The starting design is a 113-residue nanobody (VHH) modelled against a restriction endonuclease type IV Mrr domain-containing protein from unclassified Candidatus Bathyarchaeota, possibly one domain of the full protein. All structures and binding outcomes here are computational estimates, and none has been measured.

Target sequence: MVQQIKIVINSTLSRIRGNLVKLKRFKVQRLKTPLIDLAIKYFKRKGYKVERDVVLQGSSGLRYKFDLKLKKDNDERLVLVKDWKRTVGVNVAIKLDVSAADVGIYNPIIVSEKFGEHIISYAKRRGITLITRSEILRKLR

Starting nanobody: DVQLVESGGGLVQPGGSLRLSCAASESNVSRSNWAWYRQGPGEQRELVAVIFSDGTIYYADSVKGRFTISRDNAKNMVYLLMSNLRPEDTAVYYCNRVAGRPWGQGTQVTVSS

In silico complex, binder last:
């Protein structure tokens, strides 16, 4: 009776320890995954066809590079992915706003780790979508 | 229906300064978003700076801290103050509304010793 209880307890503890190691590896791998790969997976799950490293010409004649172009039915979106540890400032959104308007594809998206308060305010006013790595990870569960 | 006249370019030594001016035929530059662009030899035209109607300002990373965009609503002018000029700033400089057409003739800036 005592020997059978010890065997069951040890088996349970072994399973718990294995699950904790698996969770730790999952967390580490998610933190190291390139943000662009997470963004592509996220947008594909939302039903978008995703094209990488797109160069488009604006009405001004200028050419602009975008990290992703999204297509779903009649919806097209342009995406910049800033895989930075530092906070993304408003200058990134302003440049994207000008570029997207020149190309004629509106409501662009920025994906990054963290956004400053000035870019958040600007993006809300200008119809720019800001998405964090944390938001993507939550939605991909 | 907007006519654009860029001026203030010239030959300048590295480290020097120039002030570019943009005269627009429209009566109120404050109602539009205005930008400076440049085109170097063999290069495509690139965005340099923007001043939005709400006063928000953008600078390209290559010029940030050295160039200042401004406007004078009373004179209906847009300006680009260029400081600490470098040889790579050599280009024809253009002003326009964001996404606007047609283009003016531009003003040549040459940075050379």
């Amino acid at each position: 009776m005592v020997q059978q209880i010890k065997i069951v307890i040890n088996s349970t503890l072994s399973r718990i320890r294995g699950n904790l190691v698996k969770l730790k590896r999952f967390k580490v791998q998610r933190l190291k995954t390139p943000l662009i790969d997470l963004a592509i997976k996220y947008f594909k799950r939302k039903g978008y066809k995703v094209e990488r490293d797109v160069v488009l010409q604006g009405s001004s004649g200028l050419r602009y590079k975008f990290d992703l172009k999204l297509k779903k039915d009649n919806d097209e979106r342009l995406v910049l992915v800033k895989d930075w540890k530092r906070t993304v400032g408003v200058n990134v959104a302003i440049k994207l706003d000008v570029s997207a308007a020149d190309v004629g594809i509106y409501n662009p998206i920025i994906v990054s780790e963290k956004f400053g308060e000035h870019i958040i305010s600007y993006a809300k006013r200008r119809g720019i979508t800001l998405i964090t790595r944390s938001e993507i990870l939550r939605k991909l569960r | 229906d907007v006519q654009l006249v860029e001026s203030g370019g010239g030959l300048v030594q590295p480290g020097g300064s120039l002030r570019l001016s943009c005269a627009a035929s429209e009566s109120n530059v404050s109602r539009s978003n205005w930008a400076w662009y440049r085109q170097g030899p063999g290069e495509q035209r690139e965005l340099v700076a923007v001043i939005f109607s709400d006063g928000t300002i953008y600078y390209a990373d290559s010029v940030k801290g050295r160039f200042t965009i401004s406007r004078d609503n009373a004179k209906n002018m847009v300006y680009l103050l260029m400081s600490n000029l470098r040889p790579e700033d050599t280009a024809v400089y253009y002003c326009n509304r964001v996404a606007g057409r047609p283009w003016g003739q531009g003003t040549q800036v040459t940075v050379s010793s």

Numbering is sequential along each chain and follows no antibody scheme. In CDR2, Phe52, Thr56 and Tyr58 cover the target's helical surface around Ile94, while Asp54 forms a salt bridge with target Arg125. In CDR3, the binder's Val98 meets the target's own Val98, and Ala99 lies against target Asp102. Framework residues Tyr37 and Arg45 contact target Leu62, and Trp103 hydrogen-bonds to the backbone of target Ser60. Each candidate carries mutations in the incumbent, the best binder so far, and is compared with it.

Candidate 1 is R31K+V98I. Arg31 in CDR1 has no stable target contact, and binder Val98 rests on target Val98. The candidate is predicted to bind more tightly and becomes the incumbent. Lys31 likewise makes no lasting contact, while Ile98 keeps the hydrophobic pairing. Its extra carbon may fill the space better, though neither mutation is tested alone.

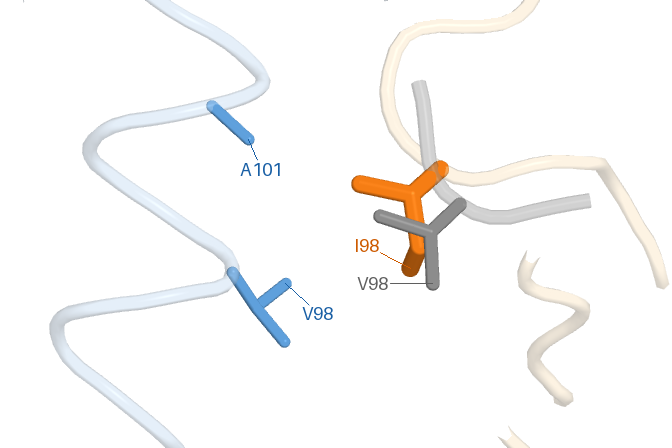
V98I beside target Val98 and Ala101, with the old side chain gray, the new one orange and target residues blue. Throughout, dashed lines are the polar contacts of just the one model drawn; the description keeps to bonds found in a majority of the models.

Candidate 2 carries N33D, at a CDR1 asparagine that only grazes target Arg126. Predicted binding is much weaker, and the mutation is dropped. The complex cannot be modelled with confidence, so no contacts explain why an acid near this arginine fares poorly here.

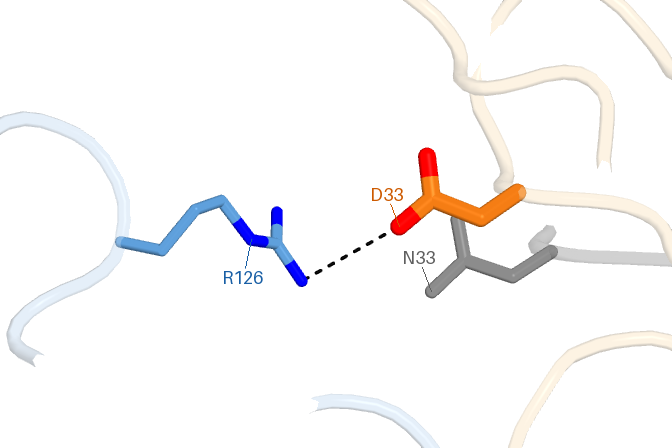
N33D with target Arg126.

Candidate 3 combines Y58N+A99G. Tyr58 lies across target Asn91 and Ile94, and Ala99 against target Asp102. It is predicted to bind more weakly than the incumbent. Asn58 reaches only Ile94, Gly99 makes a backbone hydrogen bond to Asp102, and binder Phe52 shifts from target Ile94 and Val98 to Asp97. Lost hydrophobic coverage plausibly outweighs the polar gains.

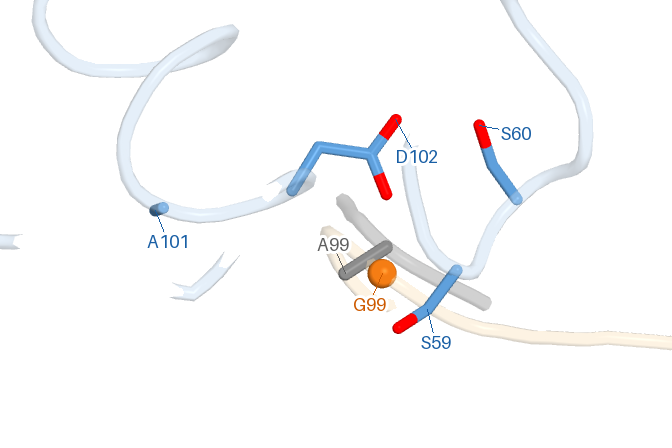
A99G with target Ser59, Ser60, Ala101 and Asp102.

In candidate 4, F52W+I98L+R101G, the replaced residues are Phe52, touching target Ile94, Val98 and Arg126; Ile98, touching target Val98; and CDR3 Arg101, which contacts target Ser59 and Ser60 and hydrogen-bonds to the Ser59 backbone. Much weaker binding is predicted. Trp52 meets target Asp97 and Arg126, Leu98 moves to target Ala101, and Gly101 hardly reaches Ser59. Neither larger-chain substitute touches target Val98, which may contribute to the loss.

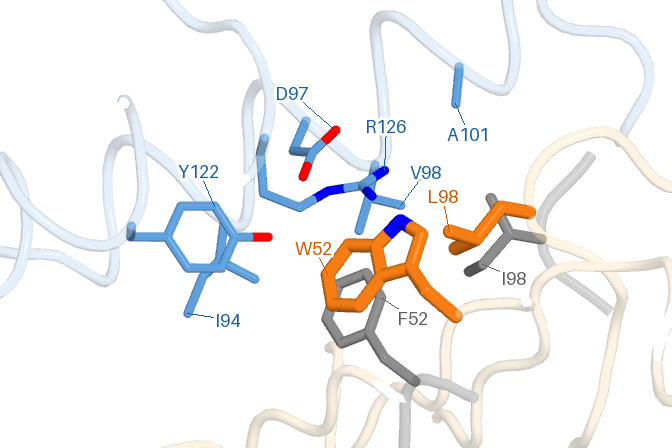
F52W+I98L with target Ile94, Asp97, Val98, Ala101, Tyr122 and Arg126.

Candidate 5 is S30G+N33D+A99G. Ser30 in CDR1 has no consistent contact, Asn33 brushes target Arg126, and Ala99 rests on target Asp102. This combination is predicted to bind more tightly and replaces the incumbent. Asp33 forms a salt bridge with Arg126, despite the like charge of target Asp97 nearby. Gly30 stays clear of the target and Gly99 only skims it, while binder Ile98 gains target Ala101 and Thr56 gains target Tyr122. Since N33D alone fared badly, one or both glycines may give the loops the freedom to form that bridge.

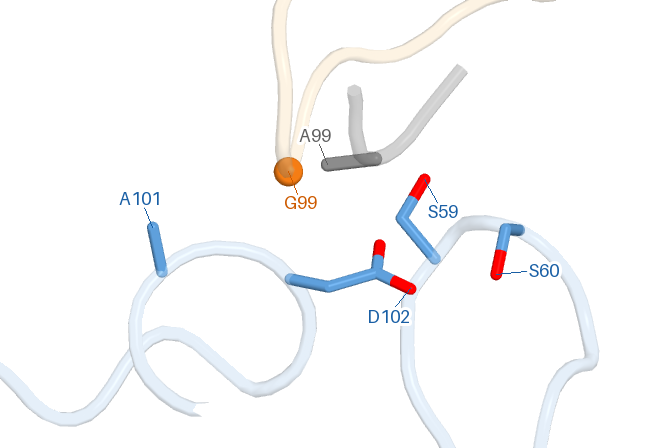
A99G among target Ser59, Ser60, Ala101 and Asp102.

Candidate 6, D33L+Y58R+G99R, replaces the aspartate paired with target Arg126, the tyrosine over target Ile94 and Lys95, and the glycine skimming target Ser59, Ala101 and Asp102. It is predicted to bind far more weakly, and no reliable placement emerges. Leucine cannot form the salt bridge, and the arginines could bring repulsion from Lys95 or crowding at CDR3, but these causes cannot be separated.

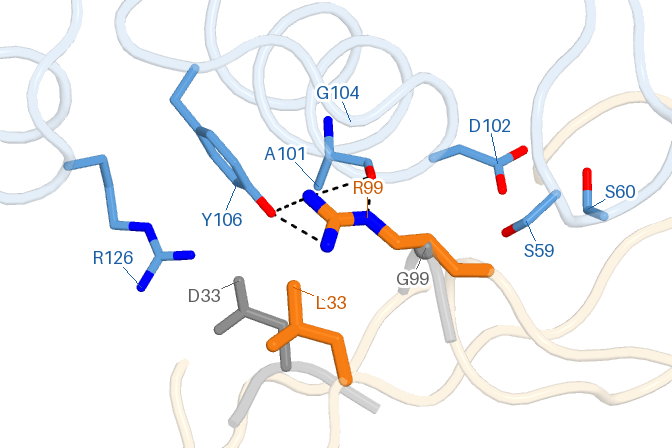
G99R+D33L with target Ser59, Ser60, Ala101, Asp102, Gly104, Tyr106 and Arg126.

Candidate 7 makes V50T+F52Y in CDR2, where Val50 lightly touches target Val98 and Phe52 contacts target Ile94, Asp97, Val98 and Arg126. The prediction is for much weaker binding, and the binder's position is uncertain. Both mutations introduce hydroxyl groups, which may be costly to bury against a partly hydrophobic surface.

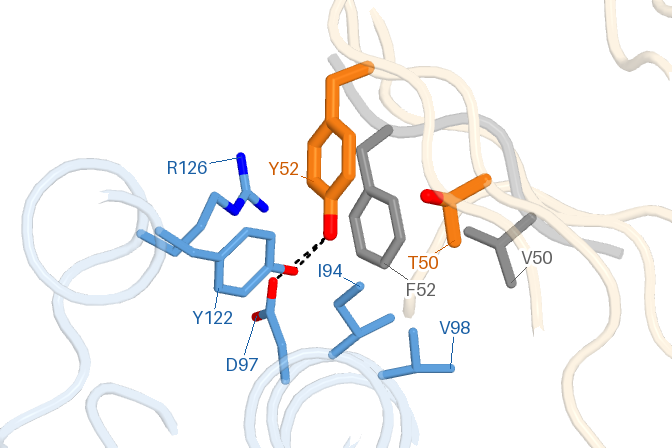
F52Y+V50T with target Ile94, Asp97, Val98, Tyr122 and Arg126.

Candidate 8, D33N+G99A, restores the original residues in place of the aspartate bridging to target Arg126 and the glycine near target Asp102. It is predicted to bind more weakly. Asn33 scarcely reaches Arg126, and Ala99 contacts Asp102 while binder Ile98 loses both that residue and target Ala101. Gly30 is still present, so S30G alone seems insufficient to explain the gain in candidate 5.

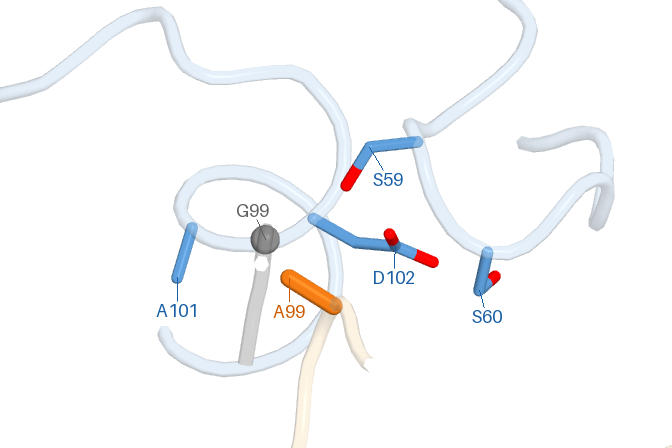
G99A with target Ser59, Ser60, Ala101 and Asp102.

Candidate 9 carries F52L, removing the ring that lies against target Ile94, Asp97, Val98 and Arg126. Tighter binding is predicted, and this becomes the incumbent. Leu52 settles against target Tyr122 and Arg126, and neighbouring Thr56 picks up Ile94. A smaller, more flexible hydrophobic side chain probably lets CDR2 seat better, even though it touches fewer residues itself.

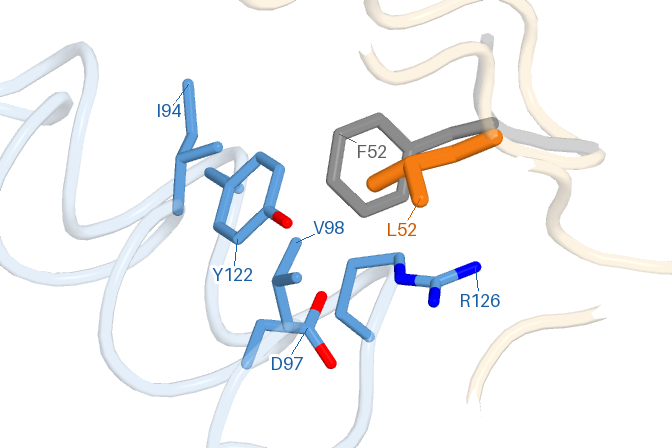
F52L with target Ile94, Asp97, Val98, Tyr122 and Arg126.

Candidate 10, D33E, lengthens the acid that pairs with target Arg126. The result is predicted to bind much more weakly. Glu33 retains the salt bridge and lies along the arginine, but binder Ser53 loses its hydrogen bond to that residue. The extra methylene likely disturbs the geometry around Arg126, suggesting that charge alone is not enough.

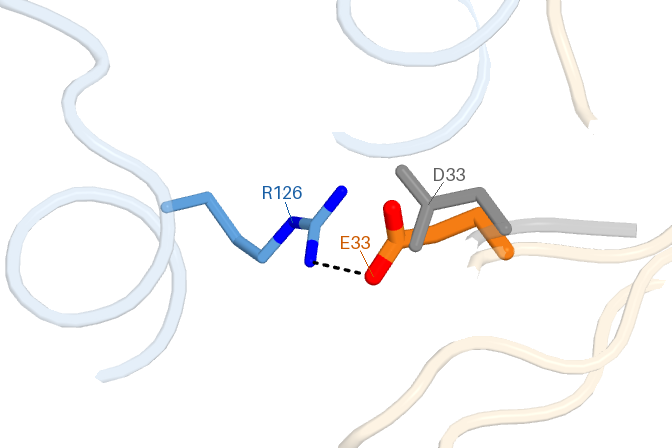
D33E with target Arg126.

Candidate 11 is Y58Q+I98V. Tyr58 covers target Ile94 and Lys95, and Ile98 contacts target Val98, Ala101 and Asp102. Predicted binding is weaker. Gln58 keeps Ile94 but loses Lys95, while binder Val98 retains the isoleucine's partners with less bulk. Either reduction in buried surface could be responsible.

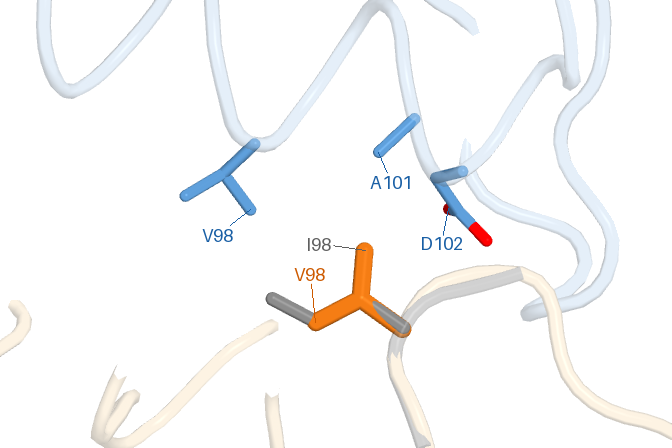
I98V with target Val98, Ala101 and Asp102.

Candidate 12, L52Y+D54W+R101S, alters the leucine against target Tyr122 and Arg126, the aspartate paired with target Arg125, and the arginine alongside target Ser59. It is predicted to bind far more weakly. Tyr52 touches target Ile94 and hydrogen-bonds to Tyr122 but leaves Arg126, as does binder Ser53. Trp54 lies against Arg125 without a salt bridge, and Ser101 makes only glancing contact with Ser59. The new aromatic contacts apparently cannot replace the interactions lost at the target arginines.

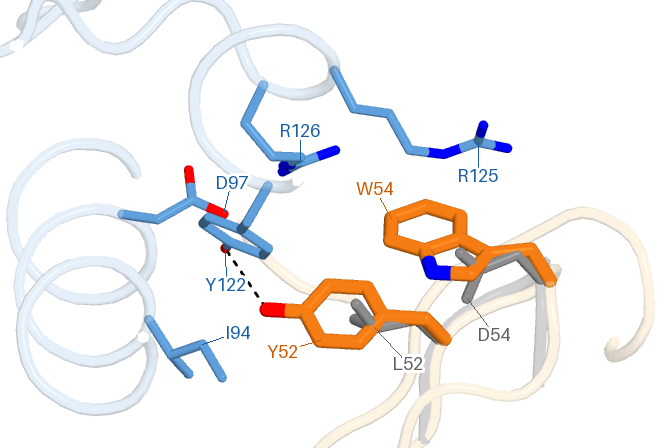
L52Y+D54W with target Ile94, Asp97, Tyr122, Arg125 and Arg126, the old binder laid onto the new pose.

Candidate 13 introduces D33Q at the salt bridge to target Arg126. Here the model predicts much weaker binding. Gln33 still touches and hydrogen-bonds to the arginine, but it is neutral and longer than aspartate. Together with D33E, this suggests that the site needs a short acid.

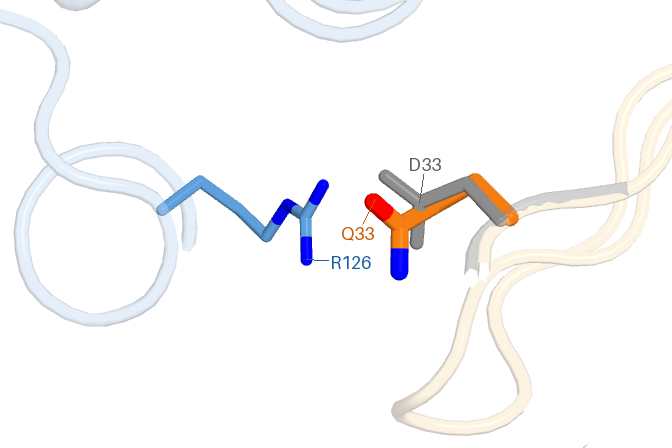
D33Q with target Arg126.

Candidate 14 pairs L52V+S53N in CDR2. Leu52 contacts target Tyr122 and Arg126, and Ser53 hydrogen-bonds to the latter. The candidate is predicted to bind more weakly. Asn53 preserves the hydrogen bond, but Val52 no longer reaches Tyr122, and binder Arg101 and Trp103 lose interactions with target Ser59. Valine may be too short, although S53N could also contribute.

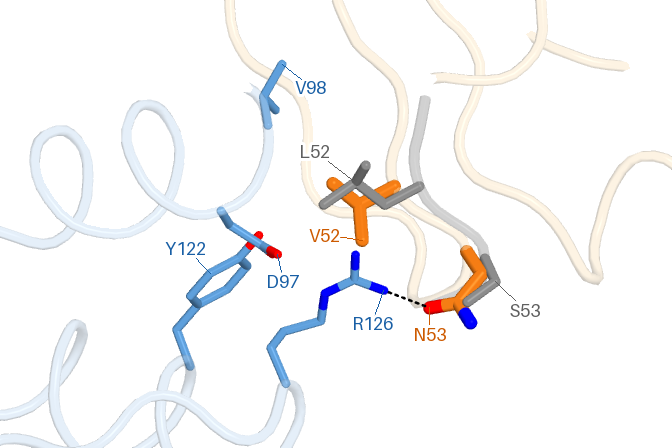
L52V+S53N with target Asp97, Val98, Tyr122 and Arg126.

Candidate 15 is L52F+T56F+G99A. Leu52 touches target Tyr122 and Arg126, Thr56 touches target Ile94 and Tyr122, and Gly99 sits lightly near target Asp102. Binding is predicted to be much weaker. The nanobody adopts a different pose, with Phe52 against target Val90, Ile94 and Tyr122, Phe56 against target His118, and Ala99 against target Asp97. The added bulk probably does not fit the incumbent's arrangement.

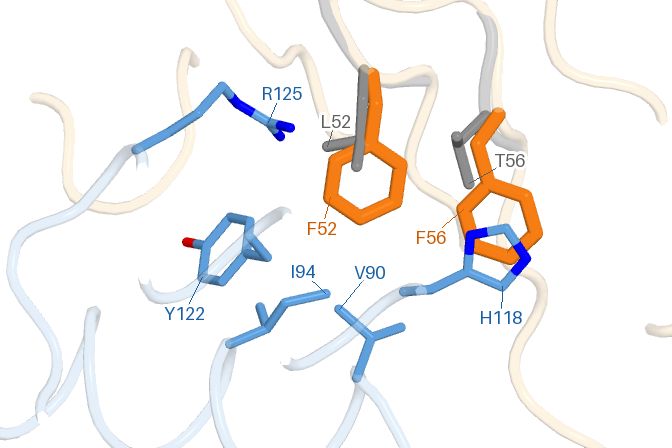
L52F+T56F with target Val90, Ile94, His118, Tyr122 and Arg125, the old binder laid onto the new pose.

The best design overall is candidate 9, carrying S30G+R31K+N33D+F52L+V98I+A99G. It has a confidently modelled interface and is predicted to bind much more tightly than the starting design.

Final nanobody: DVQLVESGGGLVQPGGSLRLSCAASESNVGKSDWAWYRQGPGEQRELVAVILSDGTIYYADSVKGRFTISRDNAKNMVYLLMSNLRPEDTAVYYCNRIGGRPWGQGTQVTVSS

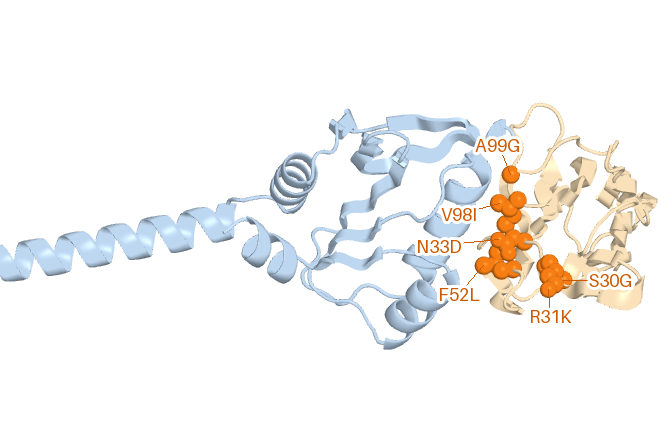
The whole final complex, with the target pale blue, the binder pale orange and side chains that differ from the start as orange spheres.

The predictions favor a binder that engages the target's arginines while covering the adjacent hydrophobic surface. Target Arg126 is best served by a short acid, Asp33, supported by a hydrogen bond from Ser53, while Asp54 pairs with target Arg125. Asp33 succeeds only in designs that also have Gly30 and Gly99. Position 52 favors a medium aliphatic side chain, leucine, against target Tyr122 and Arg126. Binder Thr56 and Tyr58 cover target Ile94, Val50 and Ile98 cover target Val98, and Tyr37, Arg45, Gly100, Arg101 and Trp103 hold the target segment from Ser59 to Leu62.

The clearest things to avoid are a longer or neutral residue at binder position 33 and an aromatic ring at 52. On evidence from combined mutations only, the predictions also disfavor replacing Tyr58 with polar residues, exchanging Ile98 for valine or leucine, enlarging Thr56 or Gly99, and removing Asp54 or Arg101.